Supplementary Note: Stepwise Redesign of a Nanobody against the Ribosomal-Processing Cysteine Protease Prp

The target was the ribosomal-processing cysteine protease Prp from Lapidilactobacillus.

Target sequence: MIQVVLHHEGDLTTPIDGYRIYGHANYAEKGQDIVCAAVSVLSVTITDELEAPIIESHSDNTLGVTQFKDCPENRVLINALEHGLRSIQRDYGGFIAVNDATGGW

Starting nanobody, numbered sequentially along the chain: QVQLVESGGGLVQPGGSLRLSCAASGSTSSVRRNGWYRQAPGKQRELVAHISSSGRTNYADSVKGRFTISRDNAKNTVYLQMNSLKPEDTAVYYCNEIRFDLGLSSYHTPGAEISWGQGTQVTVSS

Computed backbone of the complex, before any changes:
């Protein structure tokens, strides 16, 4: 199952200030996993366009993104990311989990 | 395996110009983000400029209007044109490259590989 953590700077009504994406969907075989493909294209495209993010990568294919600038452009990108990931979870809920976090990472 | 090599650093007088180059070898990713960072003695490393895979640029406030980041994809080389240099620009300059893996040929979540250069010294002194 793909794991997504959307972190909020305060309570769950505050803007997302970071995210982590890791794990495997195991929806289909290599080259045919549309759940992994959808998450990958969405998250990479958004992450690449953010202004001033800290991007962390691990050998276990964990994508971590934090400390991006609080600006209108980044808010639009992050809103698009959240909406896309929650839409994938709605249709493929056995293969992706989107969770919200507050406080310390 | 990707290796990054910076060049073009040196000693320059205030108001002068330098052009830094960052040559990448072994890179095959088309979805990559490049950046320039600097670290002065006793200070933390700071972002100077970055360029997205689509070519969108951003700059630290301290260098806006003086520095320009650019990329030549055919040569796998990233540049930092530094004009109107000031003593406070004295630092070791590092380039990096973040290569995104879309995972399209595999069934895992996206990844990123990050490479850093060894750095090049820029000294602005009269």
């Amino acid at each position: 199952m793909i794991q997504v953590v959307l972190h909020h700077e305060g309570d769950l009504t505050t803007p997302i200030d970071g995210y982590r994406i890791y794990g495997h969907a195991n929806y289909a075989e290599k080259g045919q996993d549309i759940v992994c493909a959808a998450v990958s294209v969405l998250s990479v495209t958004i992450t690449d366009e953010l202004e001033a993010p800290i991007i962390e990568s691990h050998s276990d294919n964990t994508l971590g993104v934090t400390q991006f600038k609080d600006c209108p452009e980044n808010r639009v990108l992050i809103n698009a990311l959240e909406h896309g990931l929650r839409s994938i979870q709605r249709d493929y809920g056995g293969f992706i989990a989107v969770n919200d976090a507050t406080g310390g990472w | 395996q990707v290796q990054l090599v910076e060049s073009g650093g040196g000693l320059v007088q205030p108001g002068g110009s330098l052009r830094l180059s960052c040559a990448a070898s072994g890179s095959t990713s088309s979805v990559r983000r490049n950046g320039w960072y600097r670290q002065a003695p006793g200070k933390q490393r700071e972002l100077v400029a970055h360029i997205s895979s689509s070519g969108r640029t951003n700059y630290a406030d301290s260098v806006k209007g003086r520095f320009t980041i650019s990329r030549d994809n055919a040569k796998n080389t990233v540049y930092l044109q530094m004009n109107s240099l000031k003593p406070e620009d004295t630092a070791v300059y590092y380039c990096n490259e973040i290569r995104f893996d879309l995972g399209l040929s595999s069934y895992h979540t996206p990844g990123a590989e990050i490479s850093w250069g060894q750095g090049t010294q820029v000294t602005v002194s009269s």

Every structure and every outcome below was computed by a model rather than measured, so statements about binding are predictions.

1. The first design carried two replacements, arginine 32 to lysine in CDR1 and phenylalanine 100 to lysine in CDR3. Arg32 only grazed the target's Asp48, whereas Phe100 lay against Val44, Thr47, Asp48 and Ile55. Predicted binding was far weaker than for the starting nanobody, which remained the current lead. The model gave no dependable placement for either lysine. A charged chain probably suited the greasy surface of Val44 and Ile55 poorly, although the two replacements were not separated.

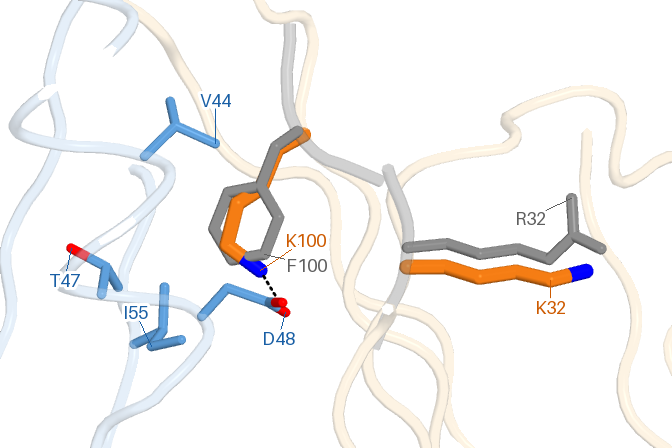
Close-up of arginine 32 to lysine and phenylalanine 100 to lysine, with the old side chains gray, the new ones orange and target residues Val44, Thr47, Asp48 and Ile55 blue. Dashes in these pictures mark polar contacts in a single prediction; the text follows the consensus of the predictions, so the two can differ.

2. Three replacements were made in the current lead: arginine 33 to asparagine (CDR1), serine 53 to glutamate (CDR2) and phenylalanine 100 to serine (CDR3). Arg33 hydrogen-bonded to the backbone of the target's Asp48 and Leu50 and rested on Pro53. Ser53 hydrogen-bonded to Asp48 through both backbone and side chain, and Phe100 held the contacts described above. A large predicted loss followed, and the lead was unchanged. None of the new side chains could be placed reliably. One likely contributor was Glu53, whose negative charge would sit near Asp48.

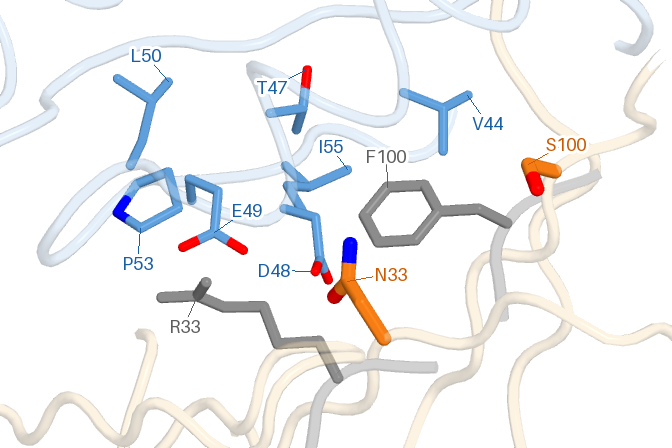
Close-up of arginine 33 to asparagine and phenylalanine 100 to serine, with target residues Val44, Thr47, Asp48, Glu49, Leu50, Pro53 and Ile55.

3. The next design paired serine 52 to histidine in CDR2 with phenylalanine 100 to asparagine in CDR3. Ser52 touched the target's Asp48, and Phe100 again covered Val44, Thr47, Asp48 and Ile55. The modelled interface deteriorated severely, so the current lead stayed in place. No trustworthy contacts could be read for His52 or Asn100. Asparagine is small and polar, and probably could not replace the hydrophobic contact of the phenylalanine ring; the share due to His52 is unknown.

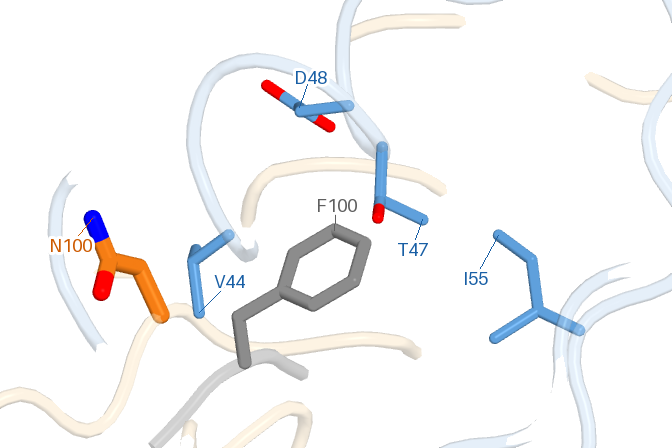
Close-up of phenylalanine 100 to asparagine, with target residues Val44, Thr47, Asp48 and Ile55.

4. A single replacement followed, serine 106 to leucine in CDR3. Ser106 sat at the edge of the interface, brushing the target's Lys30 and Gly31. Predicted binding was essentially unchanged, and the lead was kept. Leu106 made only slight contact with Lys30, Asp33 and Cys36. Ser105 gained a backbone hydrogen bond with Gly31, while Leu102 lost one to Ser40, Leu104 left Ala37 and Tyr107 left Asp33. These small shifts may have offset one another.

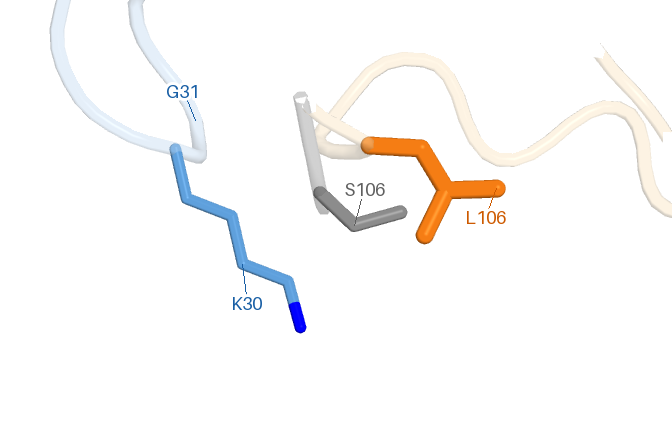
Close-up of serine 106 to leucine, with target residues Lys30 and Gly31.

5. This design combined arginine 33 to serine, phenylalanine 100 to isoleucine and serine 106 to threonine. In the current lead, Arg33 bonded to the backbone of the target's Asp48 and Leu50, Phe100 packed around Val44 and Ile55, and Ser106 lay marginally near Lys30 and Gly31. The replacements were together predicted to impair binding greatly, and the lead did not change. The model settled on no clear position for any of the three. Serine is too short to stand in for arginine's long, charged chain, which may explain part of the loss.

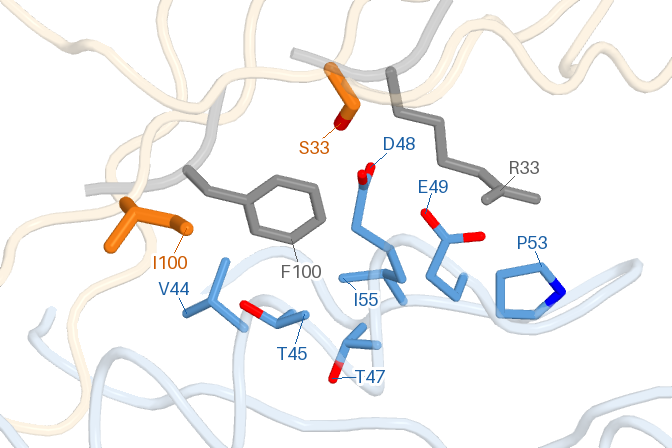
Close-up of arginine 33 to serine and phenylalanine 100 to isoleucine, with target residues Val44, Thr45, Thr47, Asp48, Glu49, Pro53 and Ile55.

6. Two CDR3 replacements were tried together, phenylalanine 100 to isoleucine and tyrosine 107 to arginine. Phe100 kept its usual partners, while Tyr107 packed on the target's Lys30 and Asp33. Predicted binding was weaker, and the lead was retained. Neither new side chain had a reliable pose. Arg107 would bring positive charge towards Lys30, a plausible source of repulsion, but isoleucine's lack of an aromatic ring could equally have mattered.

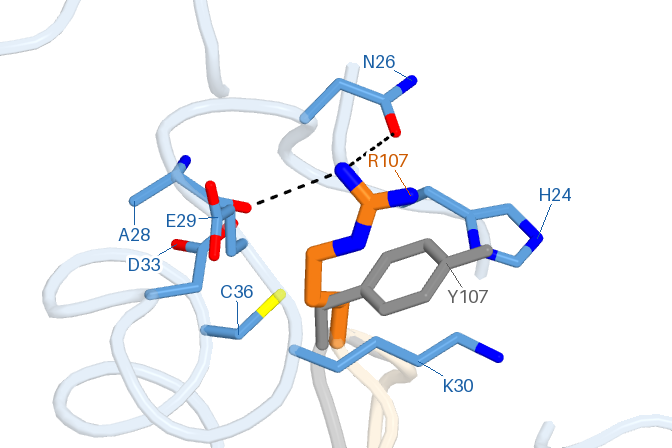
Close-up of tyrosine 107 to arginine, with target residues His24, Asn26, Ala28, Glu29, Lys30, Asp33 and Cys36.

7. Three CDR3 replacements came next: leucine 102 to isoleucine, tyrosine 107 to phenylalanine and threonine 109 to valine. Leu102 packed on the target's Val44 and made a backbone hydrogen bond to Ser40. Tyr107 lay on Lys30 and Asp33. Thr109 touched Ile2, Ile21 and Tyr22 and hydrogen-bonded to Gly23 and Asn61. No clear change in predicted binding resulted, and the lead stood. Ile102 touched Val41 and Val44, Phe107 merely brushed His24, and Val109 kept its hydrophobic neighbors but lost the hydrogen bonds. That retained hydrophobic contact may have cushioned the loss.

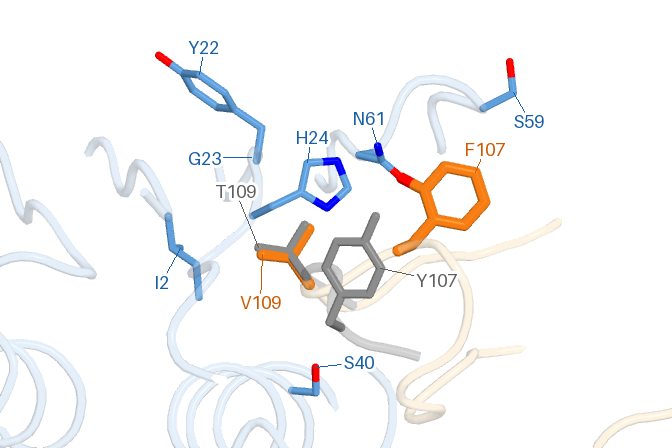
Close-up of threonine 109 to valine and tyrosine 107 to phenylalanine, with target residues Ile2, Tyr22, Gly23, His24, Ser40, Ser59 and Asn61.

8. Position 106 was revisited alone, with serine 106 to isoleucine. The serine still made only fleeting contact with the target's Lys30 and Gly31. The predicted strength again stayed about level, leaving the current lead in place. Ile106 packed on Ala37, and Leu102 gained contact with Ser40. The added hydrophobic contact evidently brought no net predicted benefit, and the contacts do not show why.

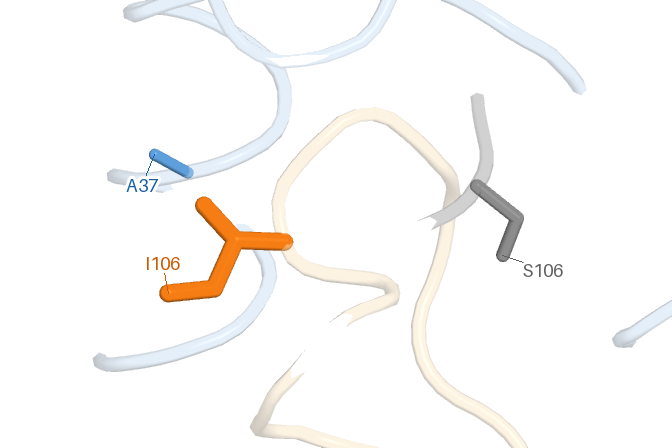
Close-up of serine 106 to isoleucine, with the old binder laid onto the new pose and target residue Ala37 drawn.

9. Glycine 111 to serine was the only replacement in this design. Gly111, late in CDR3, had no steady contact with the target. Predicted binding was stronger, and this design became the current lead. Ser111 hydrogen-bonded to the backbone of Asp60. Phe100 also reached Leu63, Leu102 touched Ser40, and Pro110 formed a backbone hydrogen bond with Thr62, while Ala112 lost its backbone bond to Ser57. The likely reason is the polar group that glycine lacks.

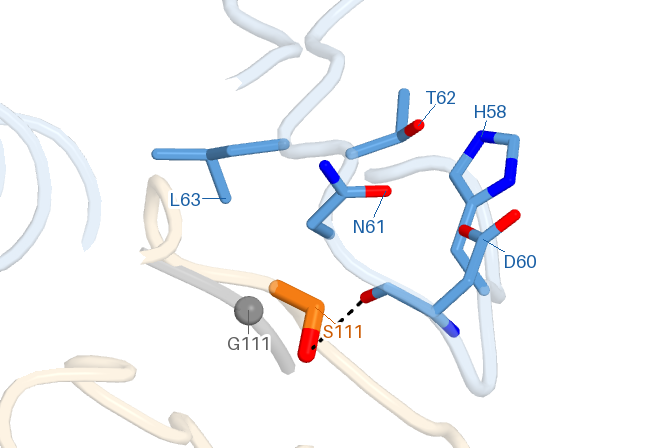
Close-up of glycine 111 to serine, with target residues His58, Asp60, Asn61, Thr62 and Leu63.

10. The new residue was then replaced, serine 111 to alanine. In the current lead, Ser111 hydrogen-bonded to the backbone of the target's Asp60. The modelled interface deteriorated, and the lead kept its serine. Ala111 only skimmed Ser57 and Asn61, and Pro110 lost its backbone bond with Thr62. Alanine has no hydroxyl group, so the missing hydrogen bond is the probable cause.

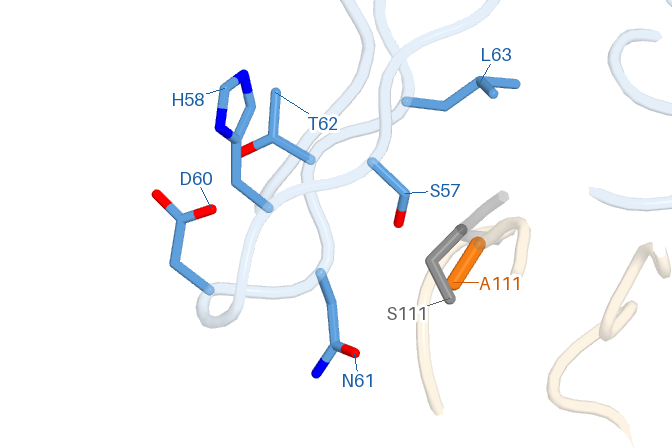
Close-up of serine 111 to alanine, with target residues Ser57, His58, Asp60, Asn61, Thr62 and Leu63.

11. Three replacements were combined: arginine 33 to histidine, phenylalanine 100 to tryptophan and leucine 102 to isoleucine. Arg33 bonded to the backbone of the target's Asp48 and Leu50, Phe100 packed on residues including Val44, Ile55 and Leu63, and Leu102 touched Ser40 and Val44. Predicted binding was much weaker, so the lead held. His33 kept only the Asp48 bond. Trp100 gained a hydrogen bond to Asp48 but lost Leu63, and Ile102 lost Ser40. Ile98 and His108 also lost packing contacts. The larger tryptophan may have fitted less well than phenylalanine, though the replacements cannot be told apart.

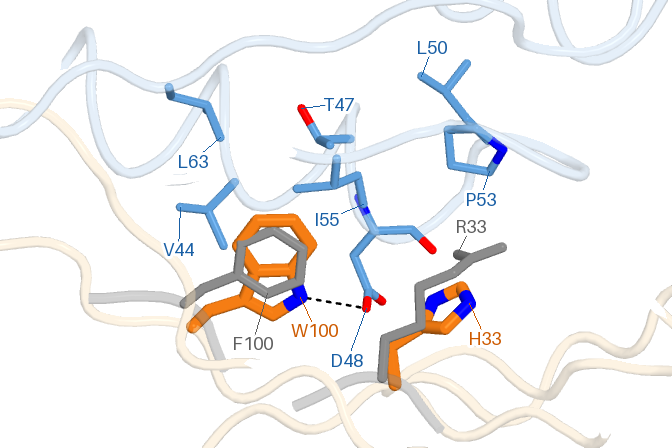
Close-up of phenylalanine 100 to tryptophan and arginine 33 to histidine, with target residues Val44, Thr47, Asp48, Leu50, Pro53, Ile55 and Leu63.

12. The replacements here were valine 31 to isoleucine in CDR1, with aspartate 101 to tyrosine and tyrosine 107 to serine in CDR3. Val31 grazed the target's Val44, Asp101 had no steady contact, and Tyr107 lay on Lys30. The design showed a predicted gain and became the current lead. Ile31 now packed on Val44. Ser107 stayed against Lys30, bonded to its backbone and made a backbone hydrogen bond to His24. Tyr101 still touched nothing steadily, and Ser111 lost its bond to Asp60. Isoleucine's extra bulk may have helped, but no single replacement can be credited.

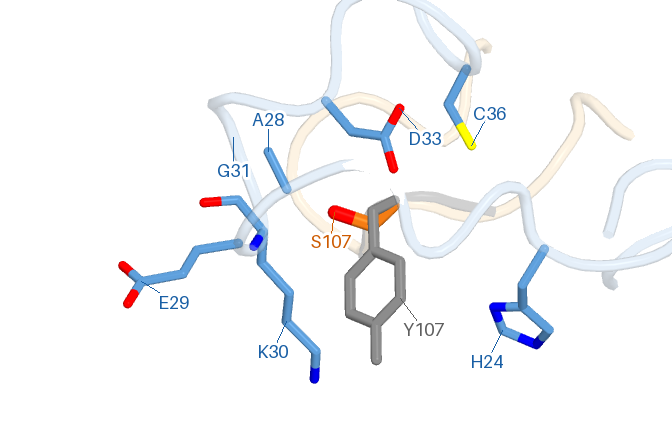
Close-up of tyrosine 107 to serine, with target residues His24, Ala28, Glu29, Lys30, Gly31, Asp33 and Cys36.

13. Two CDR2 serines were replaced, serine 52 to tyrosine and serine 54 to glycine. Ser52 packed on the target's Asp48, and Ser54 hydrogen-bonded to Glu49. The pair was predicted to impair binding, and the lead was not replaced. Tyr52 touched both Asp48 and Glu49, but Gly54 made no steady contact. Leu47 and His50 lost their contacts with Ala52, and Arg56 lost a bond to the backbone of Glu49. Glycine has no side chain with which to replace serine's hydrogen bond, a likely part of the loss.

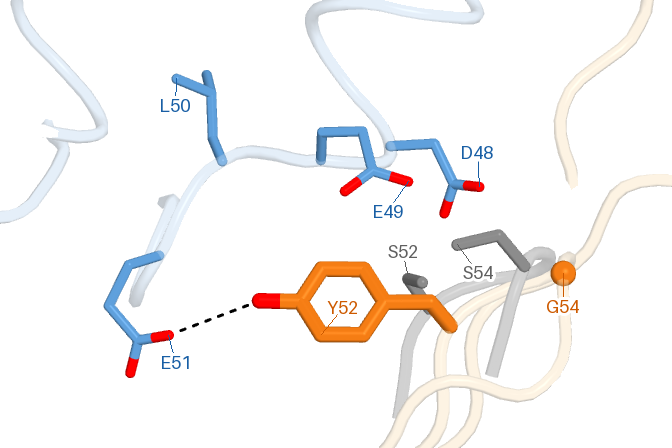
Close-up of serine 52 to tyrosine and serine 54 to glycine, with target residues Asp48, Glu49, Leu50 and Glu51.

14. Arginine 33 to lysine was combined with serine 106 to aspartate. Arg33 bonded to the backbone of the target's Asp48 and Leu50 and packed on Pro53; Ser106 just met Lys30. Predicted binding improved, making this the current lead. Lys33 preserved all of arginine's listed contacts, and Asp106 remained marginal to Lys30. His50 lost its bond to the backbone of Ala52, and Thr109 its backbone bond with Gly23. Opposite charges on Asp106 and Lys30 might have contributed, but the contacts do not account for the gain.

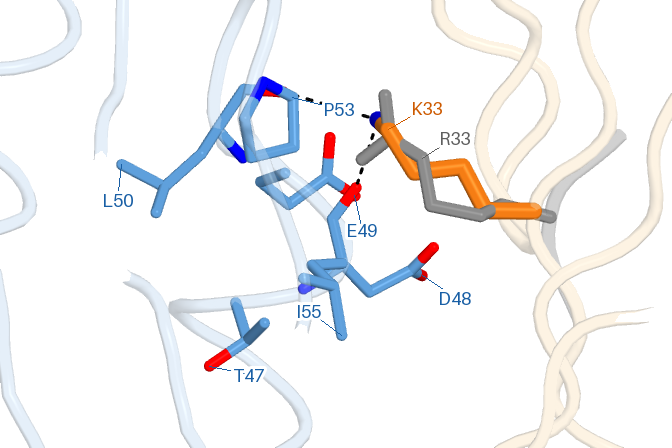
Close-up of arginine 33 to lysine, with target residues Thr47, Asp48, Glu49, Leu50, Pro53 and Ile55.

15. Histidine 50 to valine in CDR2 was joined to alanine 112 to threonine in CDR3. His50 packed on the target's Pro53, and Ala112 shared a backbone hydrogen bond with His58. There was a predicted loss, and the lead was unaltered. Val50 had no steady contact. Thr112 packed on Ile55, but the bond with His58 disappeared, as did backbone bonds from Pro110 to Thr62 and Leu63 and from Ile114 to Ser57. The bulkier threonine may have disturbed this stretch, although Val50 could also have contributed.

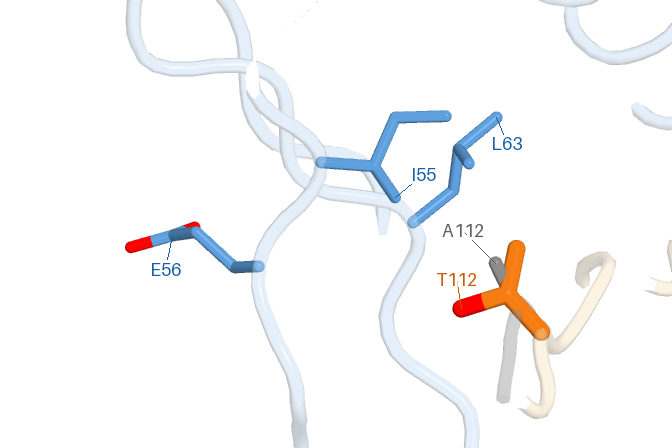
Close-up of alanine 112 to threonine, with target residues Ile55, Glu56 and Leu63.

16. The last design held leucine 102 to phenylalanine and aspartate 106 to glutamate. Leu102 packed on the target's Ser40, Val41 and Val44 and made a backbone hydrogen bond to Ser40; Asp106 lightly touched Lys30. Predicted binding was weaker, and the lead remained. Phe102 kept the same packing partners, but the backbone bond to Ser40 passed to Gly103. Glu106 stayed marginal. Ser107, Pro110 and Ile114 each lost a hydrogen bond, to Gly31, Thr62 and Ser57 respectively. Phenylalanine's greater size may have caused the shift, but the pair was not separated.

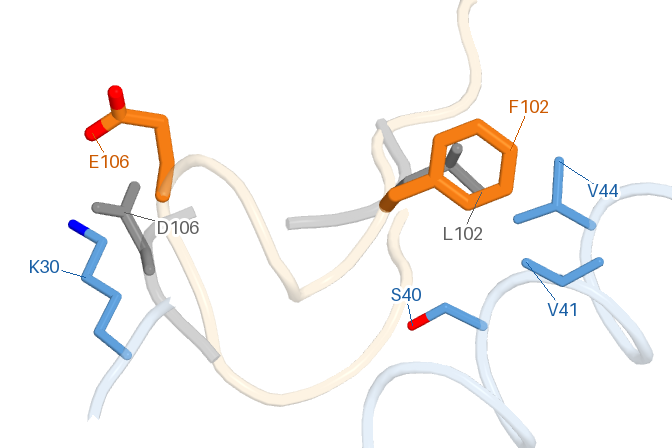
Close-up of leucine 102 to phenylalanine and aspartate 106 to glutamate, with target residues Lys30, Ser40, Val41 and Val44.

The overall best was the design of paragraph 14, with a large predicted gain over the starting nanobody. It differed by isoleucine 31, lysine 33, tyrosine 101, aspartate 106, serine 107 and serine 111.

Final nanobody: QVQLVESGGGLVQPGGSLRLSCAASGSTSSIRKNGWYRQAPGKQRELVAHISSSGRTNYADSVKGRFTISRDNAKNTVYLQMNSLKPEDTAVYYCNEIRFYLGLSDSHTPSAEISWGQGTQVTVSS

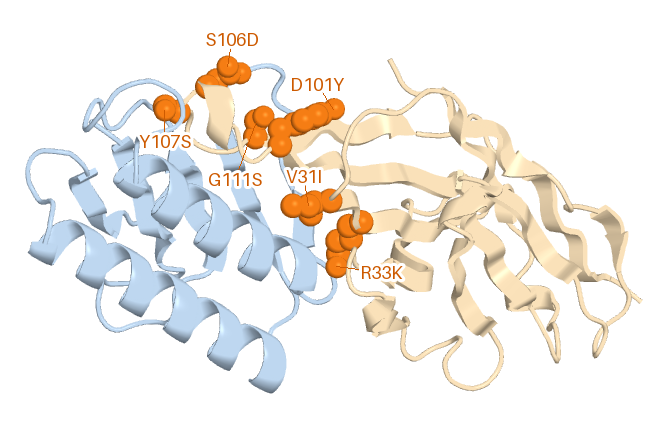
The whole final complex, with the target pale blue, the binder pale orange and the side chains that differ from the start shown as orange spheres.

What the target wants from a binder, according to these predictions, begins with a hydrophobic aromatic side chain at position 100, against Val44, Thr47, Ile55 and Leu63. Phenylalanine is favored: lysine, serine, asparagine, isoleucine and tryptophan all appeared in weaker designs, though always beside other replacements. Position 33 appears to need a long, positively charged chain reaching the backbone of Asp48 and Leu50. Arginine and lysine both served, while asparagine, serine and histidine occurred only in much weaker combinations.

The clearest lesson concerns position 111, where serine was favored over both glycine and alanine in single replacements. In CDR2, the predictions favor keeping small, polar serines at 52, 53 and 54 beside Asp48 and Glu49, and Arg56, never varied, paired its charge with Glu49. Histidine 50 and alanine 112 are also best kept, though they were tested only together.

Position 102 favors a hydrophobic chain, with leucine the safest choice. Position 106 is more tolerant: leucine and isoleucine changed little, and aspartate occurred in the best design. At 107, serine is favored over arginine near Lys30, with the caveat that both came in combinations. Above all, the predictions advise against polar or charged replacements at 100, short ones at 33, and the loss of the hydrogen bonds that hold late CDR3 to the target's Ser57 to Leu63 stretch.